# A 94-residue minibinder against the dehydratase FabZ

Target, 3-hydroxyacyl-[acyl-carrier-protein] dehydratase FabZ from a BD1-7 clade bacterium: MPTPLQCEKQDNKVRADIAITDDLLYFPGHFPGQPILPGFAMIDWVMQLAQSHFELPLEAFEPMQMEVVKFKNVVQPGITITLDVEYRNERVYYVISSDQGEHCSGRILVNQTDT

Starting binder: PDELVRILLEIAREAADESDEKVADAFIGALYFYQRRHGSDATEAALERVPPETLRSLLERSADGDHFDFVLEALERGEGARAIVAAFQGPPPN

Here is the predicted structure of the unmutated complex.
């Protein structure tokens, strides 16, 4: 994950702004003239934020269970996206957006069973 | 590679009795799991073995914006497997 331009945590919410530049590893080898940020790169970034800021162990996401996963407007180089991530109700909720609109949303089930 | 093909064919077979949301969650989840374990090249090779009409059906049930429009067009040209990997590929394995 690129270093965020800005990252704020408040309670169980994190907001991070990430600049999408054409030198990211994800863009070489894409379709000719059509660099697209892969959908799973965004999911991995959501998980990295959740692990760092909510102190969730890696095993909490095994097995991976995505719920209501949506990929909407395509992300291409030249914009800054905002990742809004919230940990509640044993789920990581995420919305990824920019001035172009919503790019990705959904939730990931957290399997934290310490009882 | 046969594991992903089997899973996707099963999801498509059951899709008639499932909501678009459940189909999308299953399809995208299977792609995420397989790619993370086996990498993008193995995922592309497995997807080449899935009938193009099956891939189209799963993608159309999963579409909610223009992120997949590029892929749907590529399916019409026989480039569906590579396009799916390009649309979903996470950080490359080394």
């Amino acid at each position: 994950m690129p270093t965020p331009l800005q990252c704020e945590k408040q309670d169980n919410k994190v907001r991070a702004d990430i600049a999408i530049t054409d030198d990211l590893l994800y863009f070489p080898g894409h379709f000719p003239g059509q660099p697209i940020l892969p959908g799973f790169a965004m999911i991995d970034w959501v998980m990295q934020l959740a692990q760092s800021h909510f102190e969730l162990p890696l095993e909490a996401f095994e097995p991976m269970q995505m719920e209501v996963v949506k990929f909407k407007n395509v992300v291409q180089p030249g914009i800054t996206i905002t990742l809004d991530v919230e940990y509640r109700n044993e789920r990581v909720y995420y919305v990824i957006s920019s001035d172009q609109g919503e790019h990705c949303s959904g939730r990931i089930l957290v399997n934290q069973t310490d009882t | 590679p046969d594991e992903l093909v089997r899973i996707l064919l099963e999801i498509a077979r059951e899709a008639a009795d499932e909501s678009d949301e459940k189909v999308a969650d299953a399809f995208i989840g299977a792609l995420y799991f397989y790619q993370r374990r086996h990498g993008s090249d193995a995922t592309e090779a497995a997807l080449e073995r899935v009938p193009p009409e099956t891939l189209r059906s799963l993608l159309e049930r999963s579409a909610d914006g223009d992120h997949f429009d590029f892929v749907l067009e590529a399916l019409e040209r026989g480039e569906g497997a590579r396009a799916i990997v390009a649309a979903f590929q996470g950080p490359p394995p080394n």

The site combined a helix bearing target F40 and D44, a strand and loop running from M64 to V74, and a loop presenting F31. The binder met it with helix 2, the loop around its residues 64 to 68, and helices 5 and 6.

All structures and binding outcomes here were computed, not measured. Each candidate was made from the best design so far, the template, and compared with it.

## The edges of the site

The first candidate, D64→W, was predicted to weaken binding. Binder D64 had lain against target K72 and formed a salt bridge with it. Tryptophan offered no countercharge and only grazed target F71, while the backbone hydrogen bond from binder D66 to target K72 also disappeared. The lost charge pair probably outweighed the new packing along helix 2.

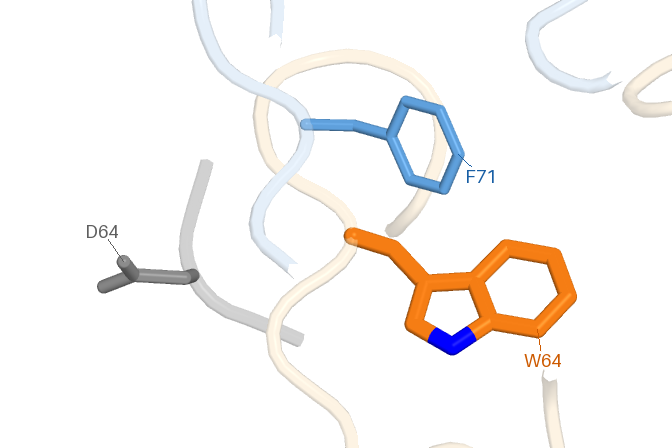
D64→W near target F71, with the old binder laid onto the new pose; in the close-ups, old side chains are gray, new ones orange and target residues blue. Each close-up shows one of several predicted models, with close polar atoms joined by dashes; the text goes by what most predictions agree on, which may be fewer bonds.

The E21→S form of the binder was modelled to grip about as tightly as the template. In helix 2, glutamate had rested on target V68, which the shorter serine scarcely reached. That contact apparently contributed little, and the template was kept.

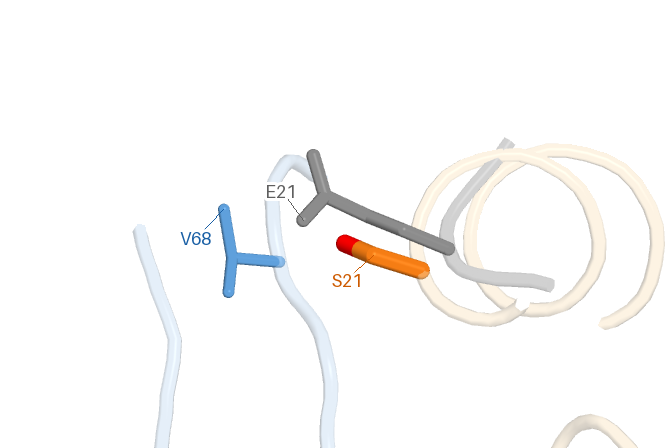
E21→S beside target V68.

## Helix 2 and its neighbours around target F40

For the Y32→M/A86→T variant, predicted affinity declined. Methionine preserved the tyrosine's packing on target F40, M64 and M66 but could not supply its hydrogen bond to target D44. In helix 6, threonine touched target F31 as alanine had. The missing hydroxyl was a plausible cause, although the replacements were not separated.

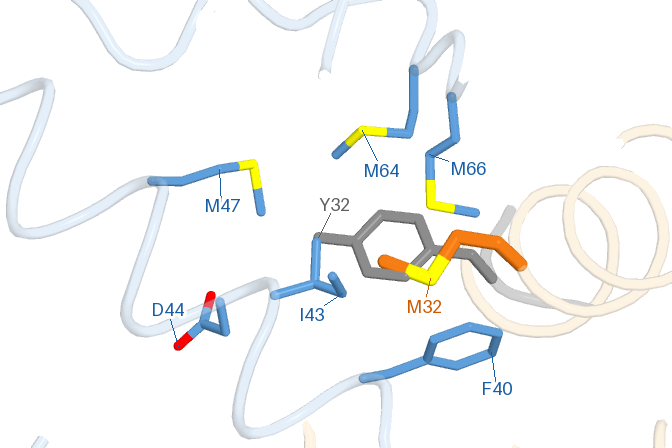
Y32→M among target F40, I43, D44, M47, M64 and M66.

The prediction for L31→E/H67→R was much weaker binding, and no reliable pose emerged. Binder L31 had packed on target F40, while loop residue H67 had packed on target F71 and paired with the backbone of K72. Placing a charge against either aromatic ring could have been costly.

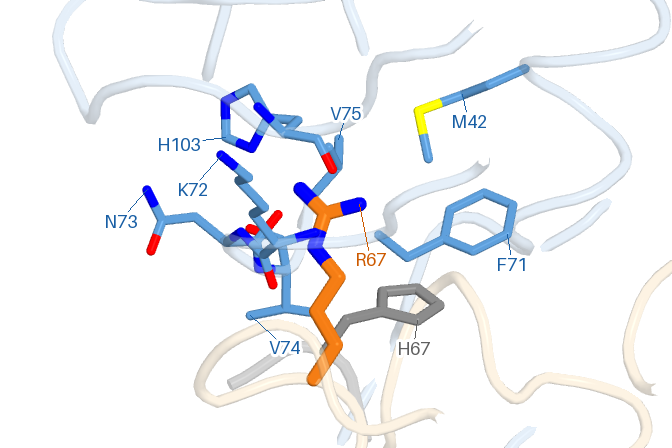
H67→R, with the variant laid onto the earlier pose, near target F71, K72, N73 and V74.

The I28→E form was expected to hold the target far less tightly. Isoleucine had nestled among target F40, V69 and F71, whereas glutamate touched only F71. A carboxylate gives up water at a high price, and this hydrophobic cluster probably offered no compensation.

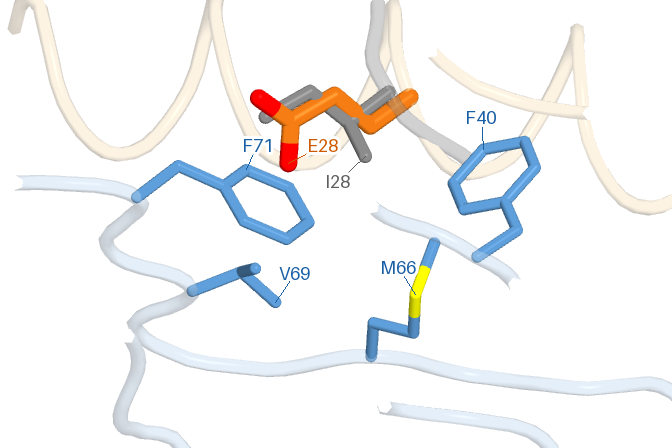
I28→E among target F40, M66, V69 and F71.

With F88→M, computed affinity improved, and this candidate became the template. Methionine, in helix 6, retained the packing on target F40 and F71 and the backbone hydrogen bond to F40, and added another to target G39. A flexible, unbranched side chain may have let the backbones settle together more easily.

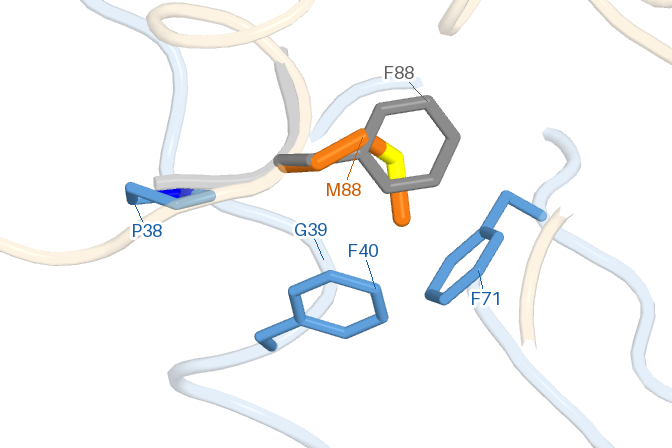
F88→M beside target P38, G39, F40 and F71.

## The target backbone from M66 to V69

D25→H was predicted to weaken binding severely, leaving the pose uncertain. Binder D25 had packed on target E67 and hydrogen-bonded to the backbone of V68 and V69. A small carboxylate suits neighbouring backbone NH groups, an arrangement that the bulkier histidine ring presumably could not reproduce.

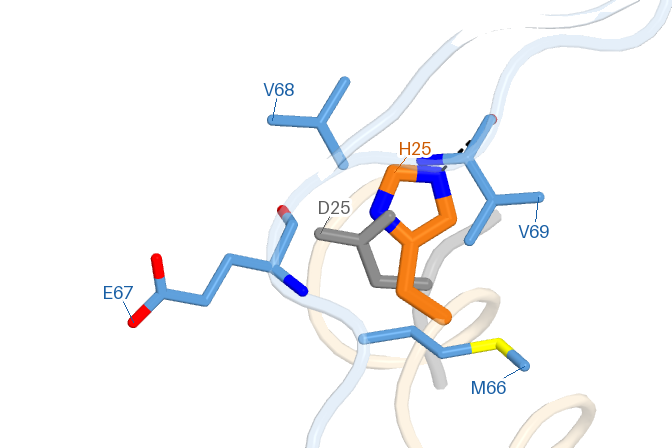
D25→H alongside target M66, E67, V68 and V69.

The G29→N form gripped more tightly in the model and was carried forward. Glycine had made no lasting contact, but asparagine reached from helix 2 to pack on target M66 and hydrogen-bond to its backbone. The short amide seemed to fill a gap while satisfying a backbone polar group.

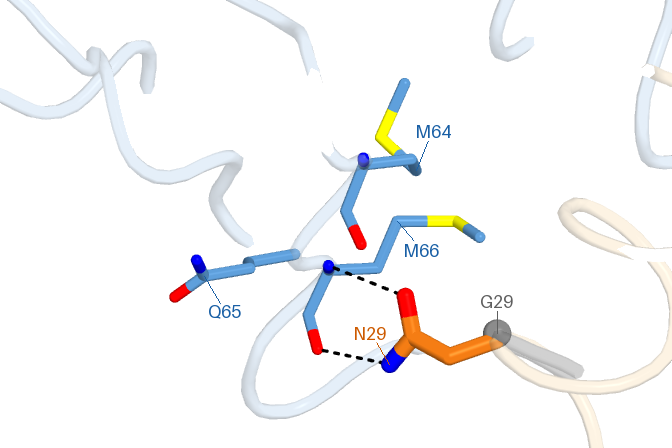
G29→N beside target M64, Q65 and M66.

For I28→M/D66→Y, predicted affinity fell. Binder I28 by now also touched target M66; methionine lost that contact while keeping F40, V69 and F71. In the binder loop, D66 had hydrogen-bonded to the backbone of target K72 and V74, whereas tyrosine found no steady partner. The loop suffered the larger loss of contacts, but either replacement could have contributed.

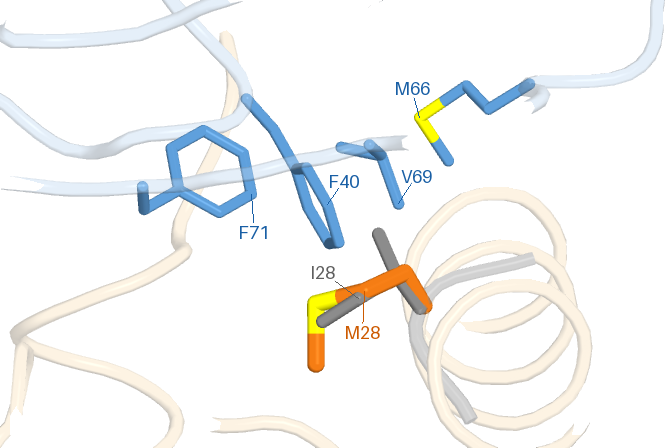
I28→M among target F40, M66, V69 and F71.

The calculation suggested that D25→R/A86→L weakened binding. Arginine still lay against target E67 but lost the hydrogen bonds to V68 and V69. Leucine packed on target H30 and F31, without the backbone hydrogen bond that A86 made to H30 in this template. Together with the histidine result, this suggested that position 25 needed its backbone-binding carboxylate, though the leucine's share remained unknown.

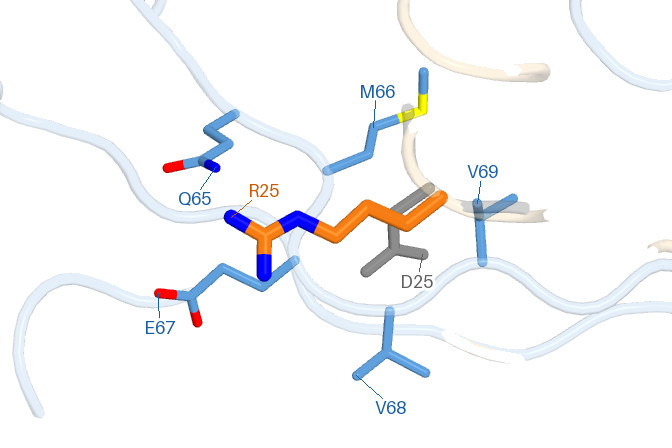
D25→R alongside the target segment from Q65 to V69.

## The binder loop and helix 6 around target F71

The H67→Y/Q89→N form was predicted to grip more tightly and became the template. Tyrosine kept the contact with target F71 and the backbone pairing with K72, added packing on K72 and V74, and hydrogen-bonded to the backbone of L37 and G39. Its long, hydroxyl-tipped ring thus bridged two target segments. At binder position 89, glutamine had packed on target F40, while asparagine only brushed P38 and F40. The contacts pointed toward tyrosine, but the gain belonged to the pair.

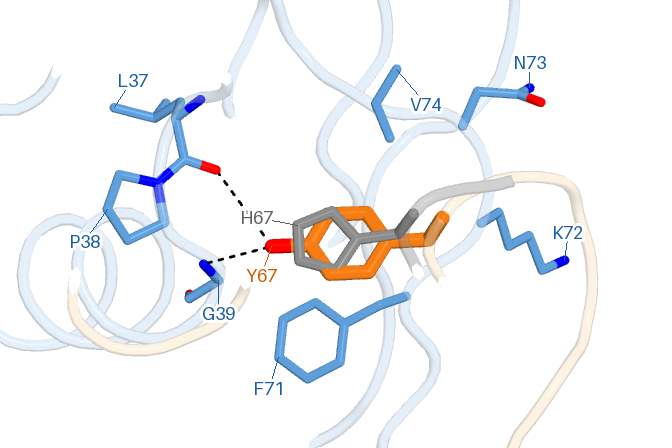
H67→Y between target L37 to G39 and F71 to V74.

For the M88→L/N89→G variant, modelled affinity dropped. Leucine kept methionine's packing on target F40 and F71 and its backbone bond to F40, and glycine, like asparagine, hardly touched the target. Elsewhere, binder D66 lost its hydrogen bond to target V74. The contacts did not reveal which replacement was responsible.

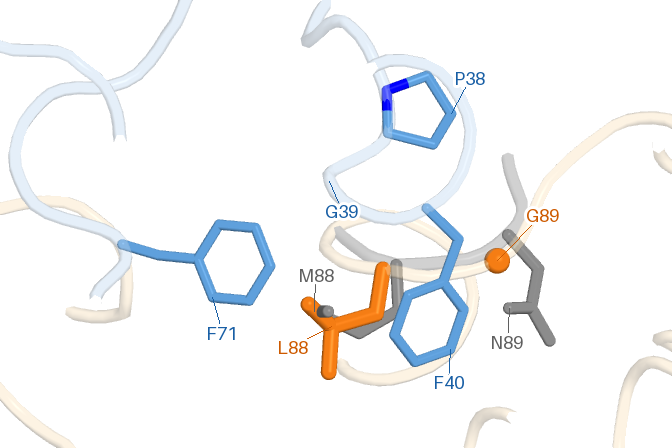
M88→L/N89→G near target P38, G39, F40 and F71.

F68→D was expected to weaken binding greatly. The binder's phenylalanine had packed on target F71, whereas aspartate made no sustained contact, and the bond from binder D66 to target V74 was lost as well. The ring probably both covered F71 and supported the shape of the loop.

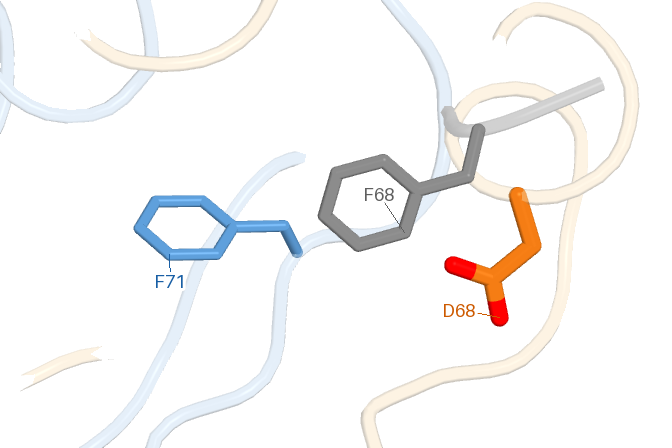
F68→D near target F71.

The N89→G form, with no other replacement, had a looser predicted grip. Both residues made only glancing contact with target P38 and F40, although binder A74 lost its packing on target F31. Glycine may have made this end of helix 6 too flexible. The result also meant that the earlier decline could not simply be blamed on leucine at position 88.

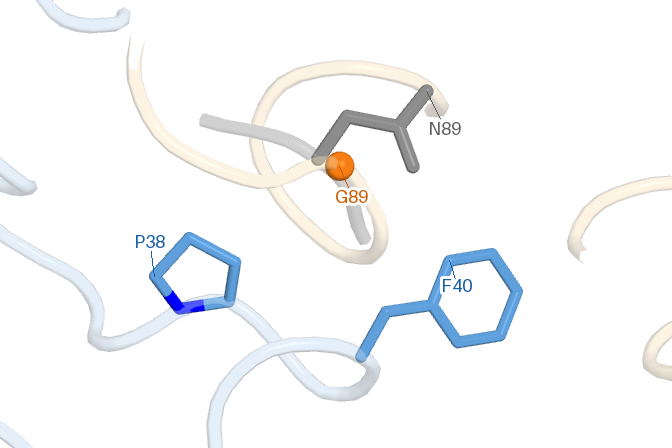
N89→G near target P38 and F40.

For Y67→T, computed affinity declined sharply. Threonine still touched target F71 and hydrogen-bonded to the backbone of K72, but it lost the packing on K72 and V74 and the bonds to L37 and G39. It too had a hydroxyl, so tyrosine's advantage probably lay in its reach and ring surface.

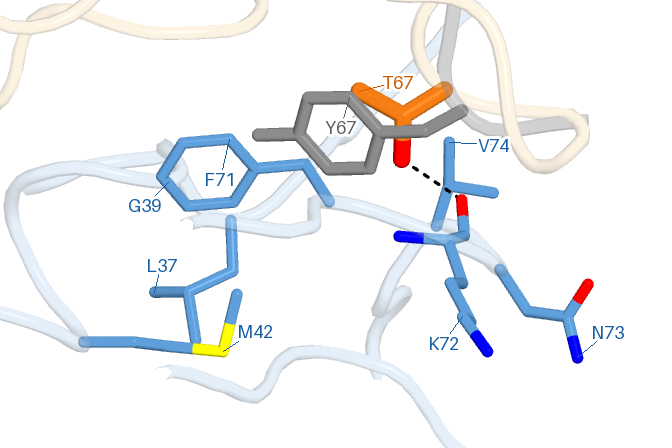
Y67→T near target L37, G39, M42 and F71 to V74.

## Helix 6 and the surfaces away from the site

S40→P/M88→L/N89→G was predicted to weaken binding. Binder position 40, in helix 3, made no steady target contact as serine or proline, and positions 88 and 89 kept their contacts around target F40. Proline evidently did not rescue the pair already tried.

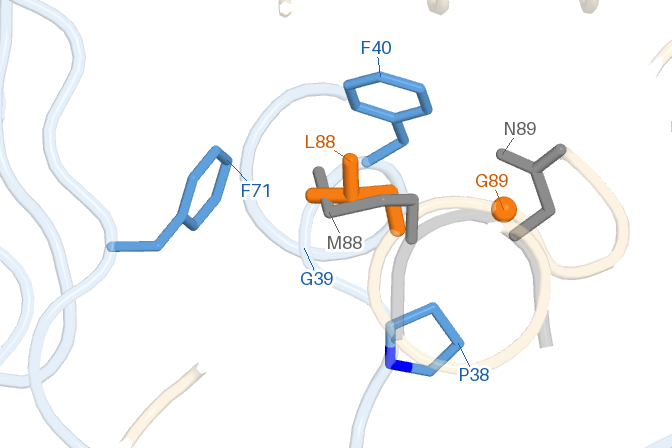
M88→L/N89→G beside target P38, G39, F40 and F71.

The P1→M/E44→L/L72→F form of the binder held the target more tightly in the model and became the template. These binder positions, at the N-terminus and in helices 3 and 5, had no steady target contact before or after. An effect on the binder's own fold was possible, but the contacts did not explain the gain, and no single replacement could be credited.

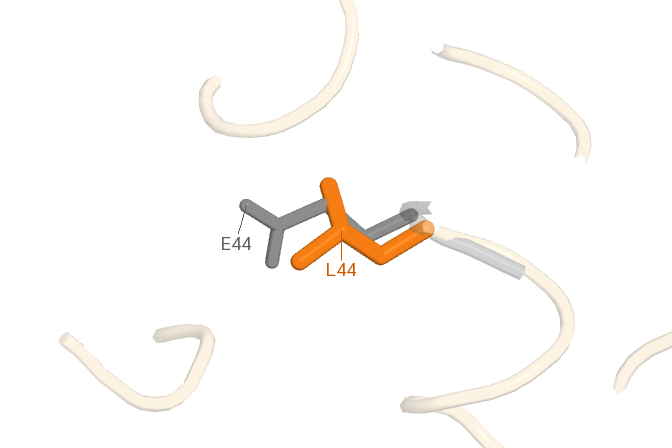
E44→L, with no target residue close enough to be drawn.

For the M88→Y variant, predicted affinity fell steeply. Tyrosine retained the packing on target F40 and F71 and the backbone bond to F40, so the contacts gave no clear cause. Since phenylalanine had also trailed methionine, a rigid ring may have fitted poorly here, with a hydroxyl adding a further burden.

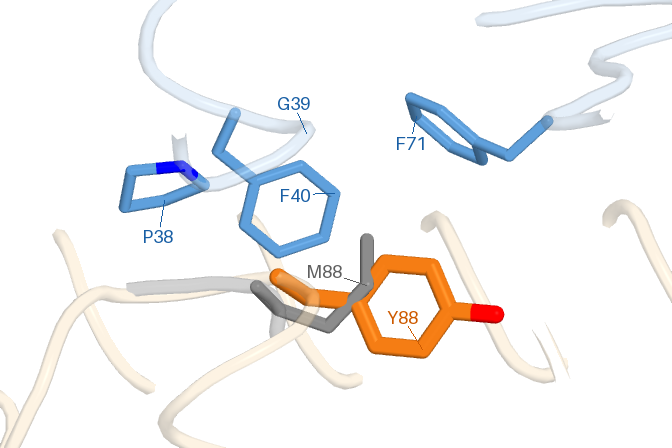
M88→Y beside target P38, G39, F40 and F71.

## The assembled interface

The best design carried P1→M/G29→N/E44→L/H67→Y/L72→F/F88→M/Q89→N. It was predicted to bind far better than the starting binder, with a confidently modelled interface.

Final binder: MDELVRILLEIAREAADESDEKVADAFINALYFYQRRHGSDATLAALERVPPETLRSLLERSADGDYFDFVFEALERGEGARAIVAAMNGPPPN

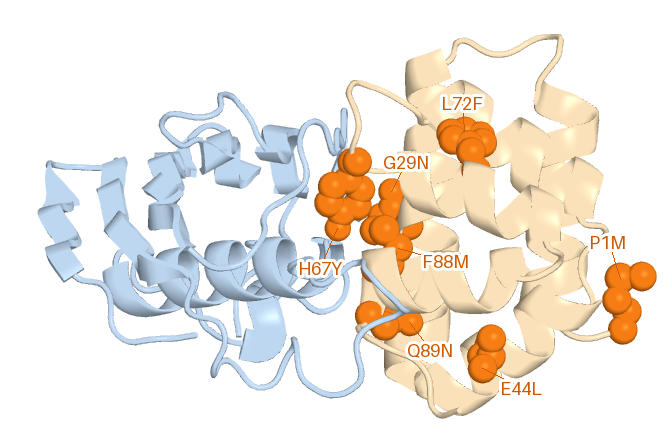
The final complex, with the target pale blue, the binder pale orange and side chains that differ from the start shown as orange spheres.

The predictions favored hydrophobic cover for target F40 and F71, supplied by binder I28, L31, F68 and a flexible M88. Around this core they favored side chains that could hydrogen-bond to the target's backbone: D25 to V68 and V69, N29 to M66, D66 to V74, and the long aromatic Y67 to L37 and G39. Binder Y32 and D64 supplied partners for target D44 and K72, respectively. The support for L31, Y32 and D66 came only from combined replacements, and binder position 21 tolerated a smaller residue.

The predictions argued against charges facing the aromatic core, bulky substitutes for the binder's aspartates at 25 and 64, a short side chain at 67, an aromatic ring at 88 and glycine at 89.